# Design review: a minibinder against a putative aminopeptidase

The target is a putative aminopeptidase from Alphaproteobacteria.

Target sequence: MGKLVKRVFRLFAAVIMASGVTGCTSISYYAQSLEGHAQIMAARENVGKLIHDPSTPEALRTKLTSASTIRRFATDELALPENNSYRSYVDIGRDAVTWAVFAAPQFSLTPRTWCFPVFGCVPYRGYFARKSATESAVELHRLGLDVYVTGITAYSTLGWSSDPLLSTMLRQDDTYLASLIFHELAHQRIYVNDDSAFNEAFAVAVETTGVRKWLRAAGDHAGLRRYEADRKRRADFLGLLSKTRDELRQVYESPRTPEQMAAAKAATIDKLRMRYRQMRDKRWAGYRGYDAWFDAPINNAKLAATAVYGEQVPAFLHLFDLCSGDYPRFYASVRRIADLQKPSRAEALKAAATCD

Starting binder sequence: DEKKDLNILVRALRLLIKAFAKFDPDDEEAVEQFMKFLKGIFEIVKKYASEDEFQEFLKKLYKEIEELKKDGDDEEKEFYDKVLDLIKEFSN

Modelled complex:
Amino acid sequence: MGKLVKRVFRLFAAVIMASGVTGCTSISYYAQSLEGHAQIMAARENVGKLIHDPSTPEALRTKLTSASTIRRFATDELALPENNSYRSYVDIGRDAVTWAVFAAPQFSLTPRTWCFPVFGCVPYRGYFARKSATESAVELHRLGLDVYVTGITAYSTLGWSSDPLLSTMLRQDDTYLASLIFHELAHQRIYVNDDSAFNEAFAVAVETTGVRKWLRAAGDHAGLRRYEADRKRRADFLGLLSKTRDELRQVYESPRTPEQMAAAKAATIDKLRMRYRQMRDKRWAGYRGYDAWFDAPINNAKLAATAVYGEQVPAFLHLFDLCSGDYPRFYASVRRIADLQKPSRAEALKAAATCD
Amino acid sequence: DEKKDLNILVRALRLLIKAFAKFDPDDEEAVEQFMKFLKGIFEIVKKYASEDEFQEFLKKLYKEIEELKKDGDDEEKEFYDKVLDLIKEFSN
Repeated sequence: MGKLVKRVFRLFAAVIMASGVTGCTSISYYAQSLEGHAQIMAARENVGKLIHDPSTPEALRTKLTSASTIRRFATDELALPENNSYRSYVDIGRDAVTWAVFAAPQFSLTPRTWCFPVFGCVPYRGYFARKSATESAVELHRLGLDVYVTGITAYSTLGWSSDPLLSTMLRQDDTYLASLIFHELAHQRIYVNDDSAFNEAFAVAVETTGVRKWLRAAGDHAGLRRYEADRKRRADFLGLLSKTRDELRQVYESPRTPEQMAAAKAATIDKLRMRYRQMRDKRWAGYRGYDAWFDAPINNAKLAATAVYGEQVPAFLHLFDLCSGDYPRFYASVRRIADLQKPSRAEALKAAATCD
Repeated sequence: DEKKDLNILVRALRLLIKAFAKFDPDDEEAVEQFMKFLKGIFEIVKKYASEDEFQEFLKKLYKEIEELKKDGDDEEKEFYDKVLDLIKEFSN
């Protein structure tokens, strides 16, 4: 499974759908969700203190030392915010921070959404206990929906507090950790409330240029080659899913009986698996990093959960080059575009011919 | 029951406010966003609880934050005062 996919699905505070939900259910859900958030935030330990504590296991000390170096690089070299994010650590004690439950109709790629008063609508429901997520999934499945449950290994307060490093994040290599830290801090540097695609593409551009700079500064040429290969494979993977979503939309929009629709859906998913194996065995020279994703069940909820926000990334990378790789100038240019009305933003970004 | 859930919420908010005060009280942007978040939570409780239950929730939370303030340093105390002021804005 692609590591970058999990980073774009940040889980935030408890979500309650506005339509049809009773008030007593709403309070109970918020109470349990806030309790989970509070426990994480209260369990934060200072990274500097842990690094210097003789009782800290050496493997953890090494990872925290790397994370501290990456965090300093983000501020000093990428002009990302100087704050306490990623300067504290929480041992989660489990494989995932939360479990996200996605749902979609049997013959539609339009995911069910849950709406927040402050944060808008999101295409999943998050749970701090795996059992609770499983129970929700069983209920949604009984309603005839496609359902997908996935563990989330990162955690964000979306700017209302410092984000900790998590034990679930530190299981990954340092390049993944740098990618995550740069990406999430980019959201704190520039964020547009009404444009998720803009926000994610901007964060990906900062992440990409930042990781390249970080690996070059370290002289890690092998790591840079691996990073670029991983990025290319992820783009191939997302392109394959996009093609499949387009084919499924055509199936679902065609006149068919439910039995014919189910057969055509299954055939399209079988074709996706065949195309993946061909791509893996030929273009990727047998790289098997996505086998687990394709070996597991594939349905509308899983396809919707693997959303693609990368269309604008090339335009941000071009603008970065126009700014001669100067992060403060790049951010000033992006800010001017971000301040435009939403219909004008994509056009202005695409049309950019100077950093100014 | 709703009263039990509101007591859980008070306890969770107390922990969250204390954790914020420990790690973030000198970051003005973070404080601003956290206060907006708290206001959002109060609006949700106000929407779904009875007026009497909402006012009791605020009263309990106010008392908890006053207790936290007693042991805070100057930056923490300043932050706790902002929280107490927000609670007062919603109180009768």

All structures and binding outcomes here are computed predictions, not measurements.

## Round 1: Arg11Glu/Ala12Arg/Asp24Ile/Tyr48Ala

The bottom line on Arg11Glu/Ala12Arg/Asp24Ile/Tyr48Ala is far poorer predicted binding than the starting design. Originally, binder Arg11 and Asp24 form salt bridges with target Glu35 and Arg44, respectively. Binder Ala12 rests against target Leu34 and Glu35, and binder Tyr48 against target Ser26 and Ile27.

The variant cannot be placed reliably on the target. Lost charge pairing and crowding at position 12 are plausible causes, but no substitution can be blamed individually. The starting design stays.

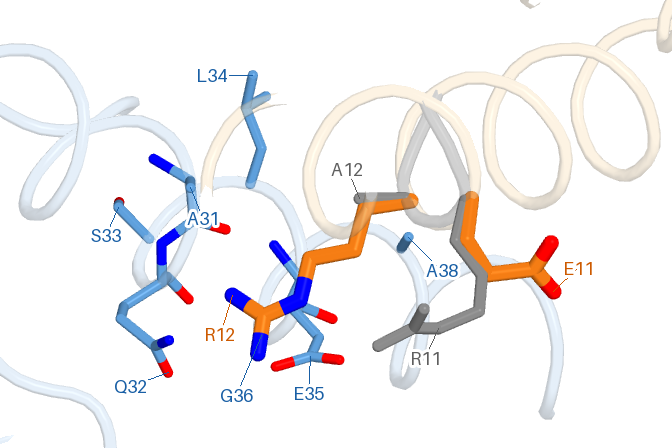
Ala12Arg and Arg11Glu are overlaid on the earlier pose near target Leu34 and Glu35, with old side chains gray, new ones orange and target residues blue. Here and below, any dashes link polar atoms that lie close in one sampled model; the text follows the consensus of the predictions, so the two can differ.

## Round 2: Phe23Gln

After Phe23Gln, the binder is predicted to lose affinity relative to the best design so far. Phe23, at the end of the binder's first helix, lies against target Arg44 and makes a backbone hydrogen bond to target Asn84. Glutamine instead bonds to target Ser162. The pose moves, and binder Asp24 loses its links to target Arg44 and Ser161, suggesting that the ring helps seat this end of the helix. Phenylalanine is retained.

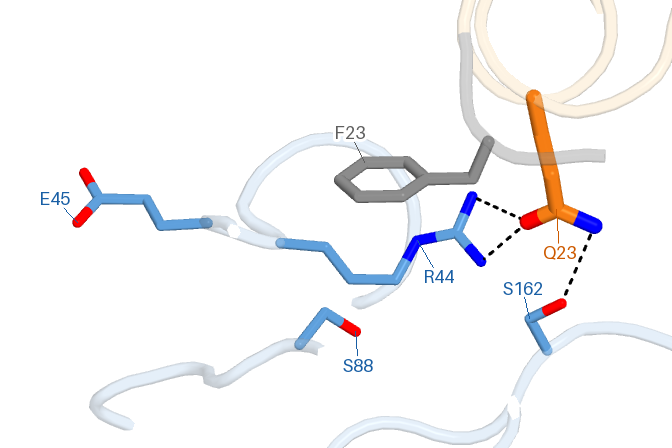
Phe23Gln is shown with target Arg44, Glu45, Ser88 and Ser162.

## Round 3: Ala19Ile

Were the binder to take on Ala19Ile, the expected result would be a loss of binding. Ala19, in the binder's first helix, touches target Met41 and has a backbone hydrogen bond to target Arg44. Isoleucine keeps only the Met41 contact, while the binder shifts and its Phe23 and Asp24 also lose their hold on Arg44. The branched side chain probably needs more room than this site offers, and it is not kept.

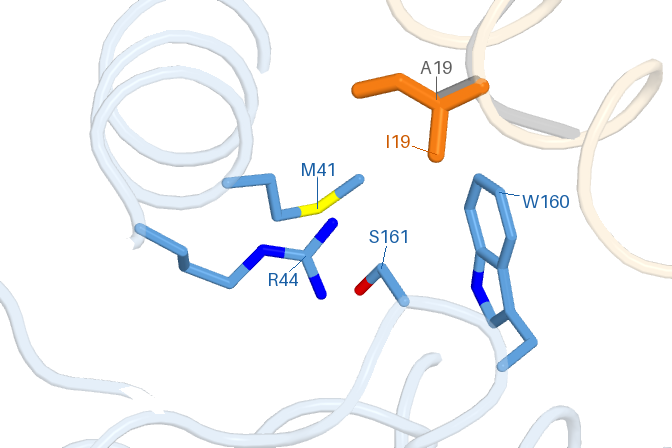
Ala19Ile is shown near target Met41 and Arg44, with the old binder overlaid on the new pose.

## Round 4: Ile8Tyr/Leu9Phe/Leu16Trp/Phe37Glu

Here Ile8Tyr/Leu9Phe/Leu16Trp/Phe37Glu is examined, and modelled binding is greatly diminished. The original residues cover a nonpolar surface formed by target Ala31, Leu34, Ala38, Met41 and Trp160. The variant adds bulky rings to the first helix and a charge to the second, where binder Phe37 meets target Leu34. No dependable pose emerges, so crowding and a buried charge are only possible explanations. The set is dropped.

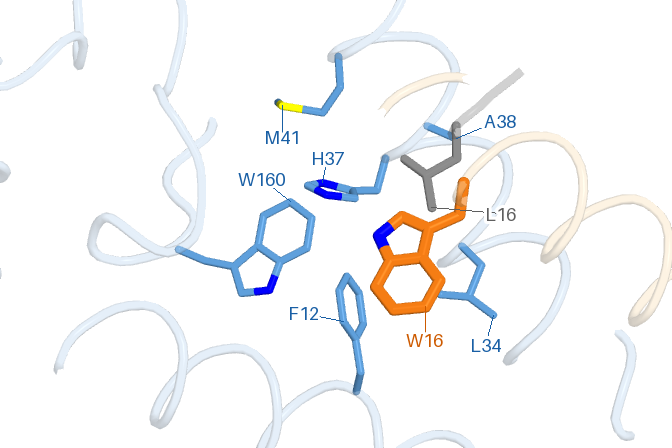
Leu16Trp is shown among target Leu34, His37, Ala38, Met41 and Trp160.

## Round 5: Phe20Leu

Phe20Leu, in the binder's first helix, weakens predicted binding. Both side chains contact target Trp160 and Ser161, so the contacts do not explain the loss. A ring may simply fit the tryptophan better. The starting design remains the best so far.

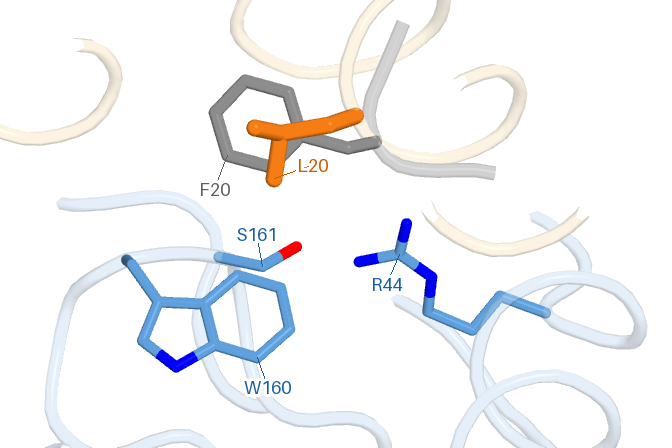
Phe20Leu is shown beside target Arg44, Trp160 and Ser161.

## Round 6: Ala30Met

The verdict on Ala30Met is greatly improved predicted binding. Ala30, in the binder's second helix, only grazes target Gly159 and Trp160. Methionine reaches Ser161 and Ser162 in the same target loop, although binder Asp24 stops packing against Ser161. The long, flexible side chain appears to fill space that alanine leaves empty. Ala30Met is carried forward.

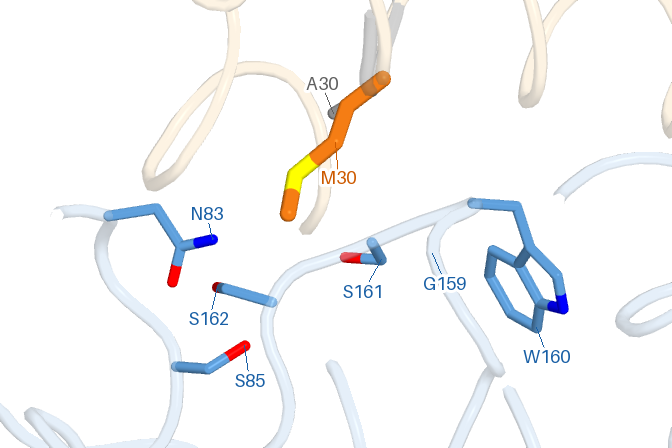
Ala30Met is shown with target Asn83, Gly159, Trp160, Ser161 and Ser162.

## Round 7: Asp5Ile/Leu6Tyr/Phe34His/Lys36Gln

After Asp5Ile/Leu6Tyr/Phe34His/Lys36Gln, computed affinity falls far below that of the Met30 design. Binder position 5 still meets target Ile27 and Ser28, but tyrosine at 6 largely gives up leucine's contact with Ile27. Histidine at binder position 34 trades packing against target Trp160 for hydrogen bonds to its backbone and to target Ser161. Position 36 has no lasting contact in either form.

Elsewhere, binder Leu9 and Leu16 lose target Leu34 and Trp160, respectively. The new polar contacts may not repay the lost nonpolar ones, though no single cause is isolated. None of these substitutions is kept.

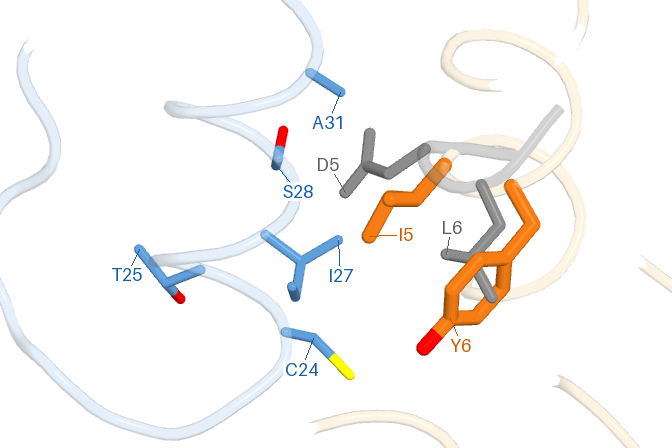
Asp5Ile and Leu6Tyr are shown near target Ile27, Ser28 and Ala31.

## Round 8: Phe23Asp

Were the binder to adopt Phe23Asp, the predicted result would be a large loss of binding. Phenylalanine now contacts target Arg44 and Ser88 and holds its backbone bond to target Asn84, whereas aspartate merely brushes target Arg44, Trp160 and Ser161. Together with Phe23Gln, this suggests that the site prefers a broad ring to a polar group, even an acid near arginine. The substitution is discarded.

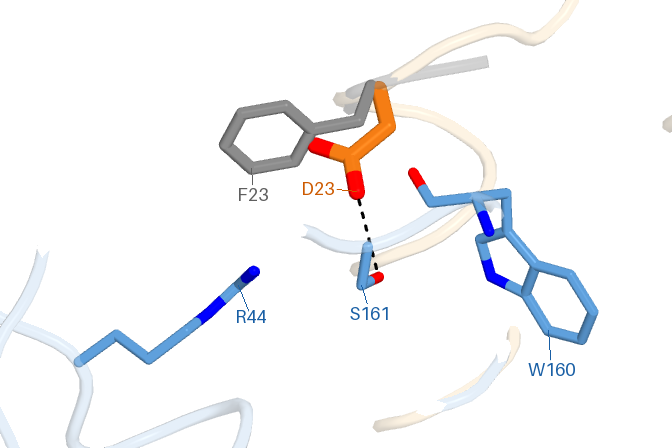
Phe23Asp is shown near target Arg44, Trp160 and Ser161, with the old binder overlaid on the new pose.

## Round 9: Ile44Ala

This round examines Ile44Ala, which leaves modelled binding essentially unaffected. Ile44, in the binder's second helix, touches target Tyr30 and Phe119. Alanine keeps Tyr30, and binder Ile41 picks up target Leu34. Bulk seems dispensable here, but isoleucine stays.

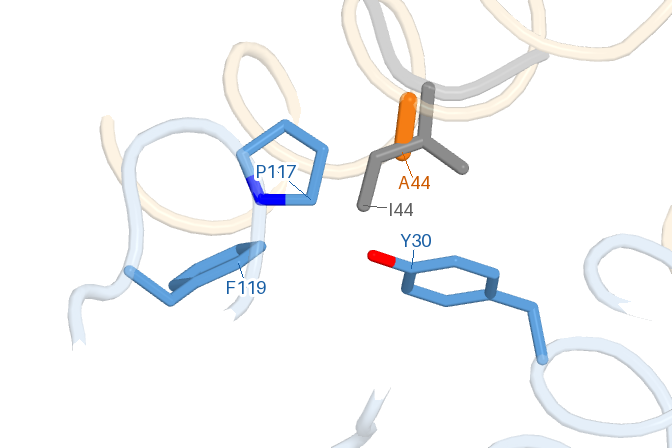
Ile44Ala is shown with target Tyr30, Pro117 and Phe119.

## Round 10: Asp24Thr

Asp24Thr, in the loop between the binder's first and second helices, sharply weakens predicted binding. Aspartate forms a salt bridge with target Arg44 and hydrogen bonds with target Ser161 and Ser162. The threonine variant has no trustworthy pose, presumably because a neutral, branched side chain cannot reproduce the carboxylate's network. Aspartate is retained.

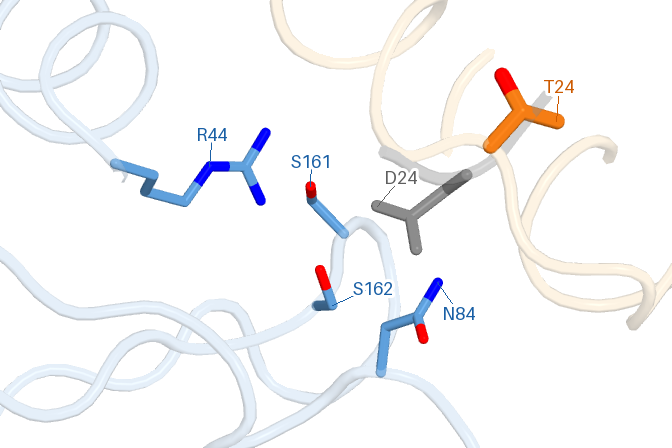
Asp24Thr is overlaid on the earlier pose beside target Arg44, Asn84, Ser161 and Ser162.

## Round 11: Leu16Ile

The bottom line on Leu16Ile is about the same predicted binding. Binder Leu16 contacts target Ala38, Met41 and Trp160, and isoleucine exchanges Trp160 for target Leu34 and His37. Meanwhile, binder Leu15 loses target Ala42, and binder Asp24 its bond to target Ser161. Gains and losses appear to cancel, and the best design so far is unchanged.

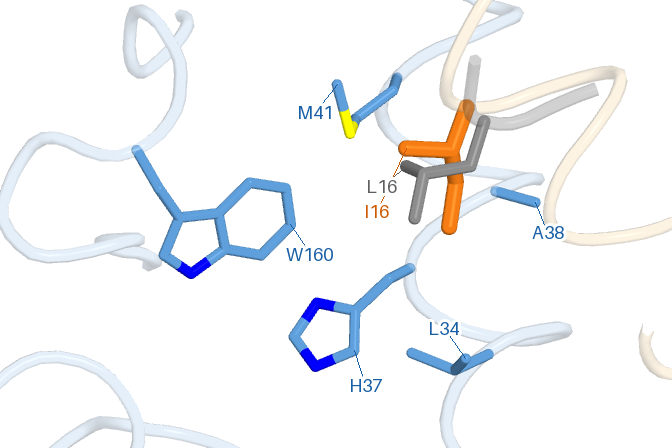
Leu16Ile is shown among target Leu34, His37, Ala38, Met41 and Trp160.

## Round 12: Ala12Tyr

After Ala12Tyr, the binder is expected to show lower affinity than the best design so far. Tyrosine keeps alanine's contacts with target Leu34 and Glu35, reaches target Ala38 and hydrogen bonds to Glu35, while binder Asp24 loses its bond to target Ser161. Despite the added contacts, a large ring may keep the facing helices from sitting comfortably together. Alanine stays.

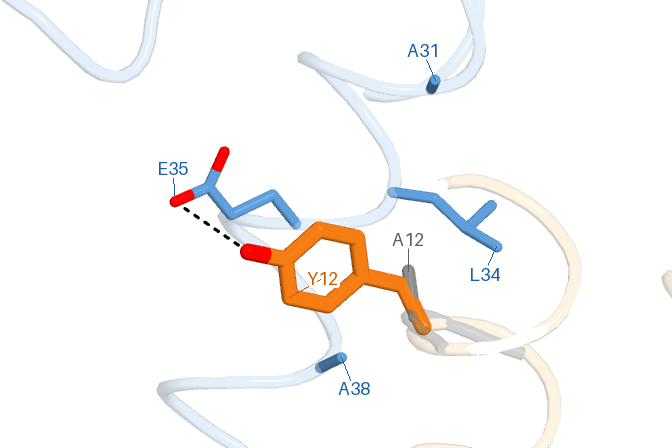
Ala12Tyr is shown against target Ala31, Leu34, Glu35 and Ala38.

## Round 13: Phe23Trp

Were the binder to take on Phe23Trp, the computed result would be an improvement in binding. Tryptophan preserves the contacts with target Arg44 and Ser88 and the backbone bond to target Asn84, and it adds packing against target Glu45, Asn46 and Asn84. The larger ring seems to cover these loops well enough to outweigh the loss of the salt bridge between binder Asp24 and target Arg44. Phe23Trp is carried forward with Ala30Met.

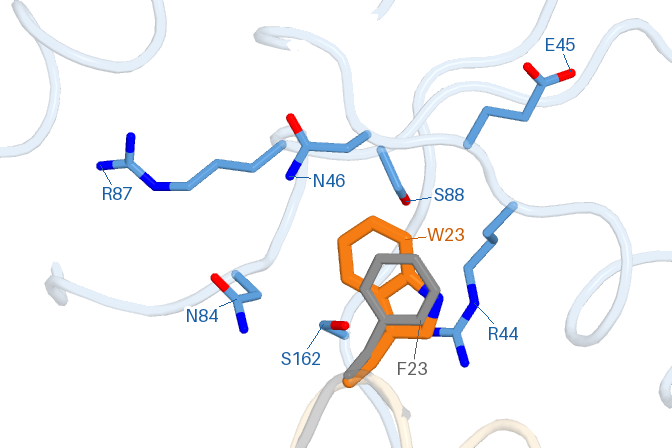
Phe23Trp is shown with target Arg44, Glu45, Asn46, Asn84 and Ser88.

## Round 14: Leu9Met/Leu16Tyr/Ala19Ser/Phe37Trp

Here Leu9Met/Leu16Tyr/Ala19Ser/Phe37Trp is examined, and predicted binding is enhanced. Binder Tyr16 keeps leucine's packing against target His37, Ala38 and Met41 while adding hydrogen bonds to target His37, Trp160 and Ser161. Binder Ser19 bonds to target Arg44, as alanine does through the backbone, and now also bonds to the backbone of target Met41 and touches target Ala42.

Binder Met9 keeps leucine's partners, target Ala31 and Leu34, while binder Trp37 retains target Leu34 and Trp160 but loses Phe119. The new hydroxyl groups offer a plausible explanation, but the credit belongs to the set. All four substitutions are carried forward.

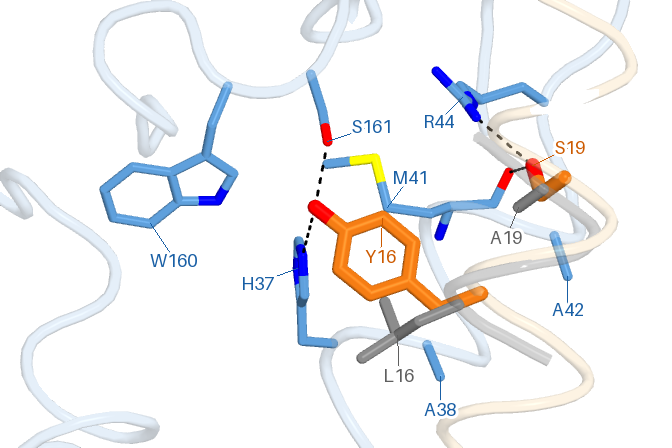
Leu16Tyr and Ala19Ser are shown with target His37, Met41, Ala42, Arg44, Trp160 and Ser161.

## Round 15: Ser19Ile

Ser19Ile in the binder greatly weakens modelled binding. Isoleucine touches target Met41 and Ala42 but forfeits serine's hydrogen bonds, and binder Tyr16 loses its bond to target Trp160. As with Ala19Ile, the likely problem is too much bulk in a tight site. Serine is retained.

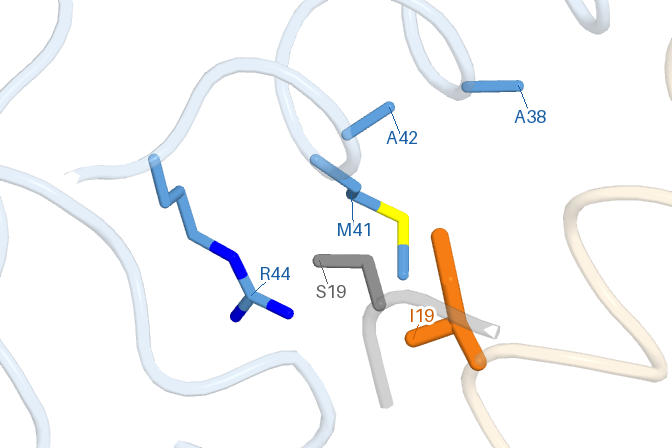
Ser19Ile is shown beside target Ala38, Met41, Ala42 and Arg44.

## Round 16: Gln33Asn

The verdict on Gln33Asn is no appreciable change in predicted binding. Gln33, in the binder's second helix, leans on target Trp160. The shorter asparagine keeps that contact, touches target Gly159 and hydrogen bonds to its backbone. The new bond may merely replace one to water, and glutamine stays.

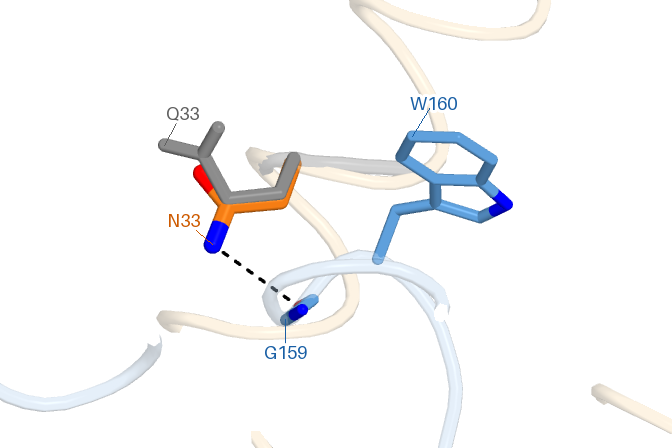
Gln33Asn is shown with target Gly159 and Trp160.

## The final design

The best design overall comes from round 14 and carries Leu9Met/Leu16Tyr/Ala19Ser/Phe23Trp/Ala30Met/Phe37Trp. It is predicted to bind far better than the starting design, with a confidently modelled interface.

Final binder sequence: DEKKDLNIMVRALRLYIKSFAKWDPDDEEMVEQFMKWLKGIFEIVKKYASEDEFQEFLKKLYKEIEELKKDGDDEEKEFYDKVLDLIKEFSN

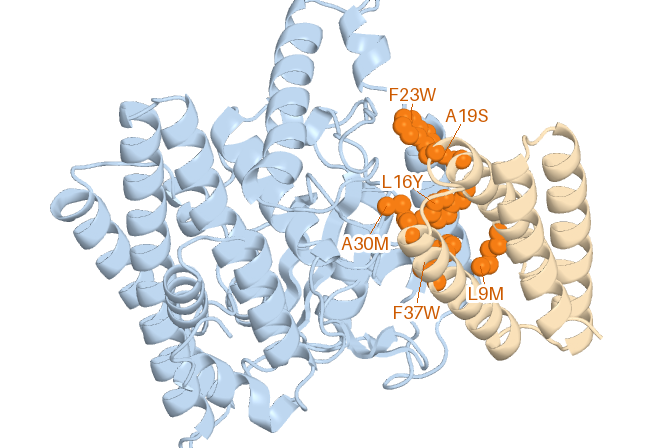
The final complex is shown with the target pale blue, the binder pale orange and the side chains that differ from the start as orange spheres.

## What this target wants from a binder

The predictions favor a mostly nonpolar face along the target helix from Ile27 to Ala42, supplied by binder positions 6, 8, 9, 12, 13, 15, 16 and 37. Positions 12 and 19 do best when small. Binder Tyr16 and Ser19 add hydrogen bonds here, though their benefit is seen only together with Met9 and Trp37.

The clearest individual gains lie against the target's loops. The predictions favor methionine at binder position 30, reaching target Ser161 and Ser162, and a large aromatic at 23, spanning target Arg44 to Asn46, Asn84 and Ser88. They also favor keeping binder Phe20 and Asp24, the latter ending up hydrogen bonded to target Asn84 and Ser162 without its original salt bridge. Binder positions 33 and 44 tolerate the smaller residues tried.

The predictions argue against isoleucine at binder position 19, tyrosine at 12, leucine at 20, glutamine or aspartate at 23, and threonine at 24. Added contacts alone are a poor guide, since both Ala12Tyr and Gln33Asn gain a hydrogen bond without improving predicted binding.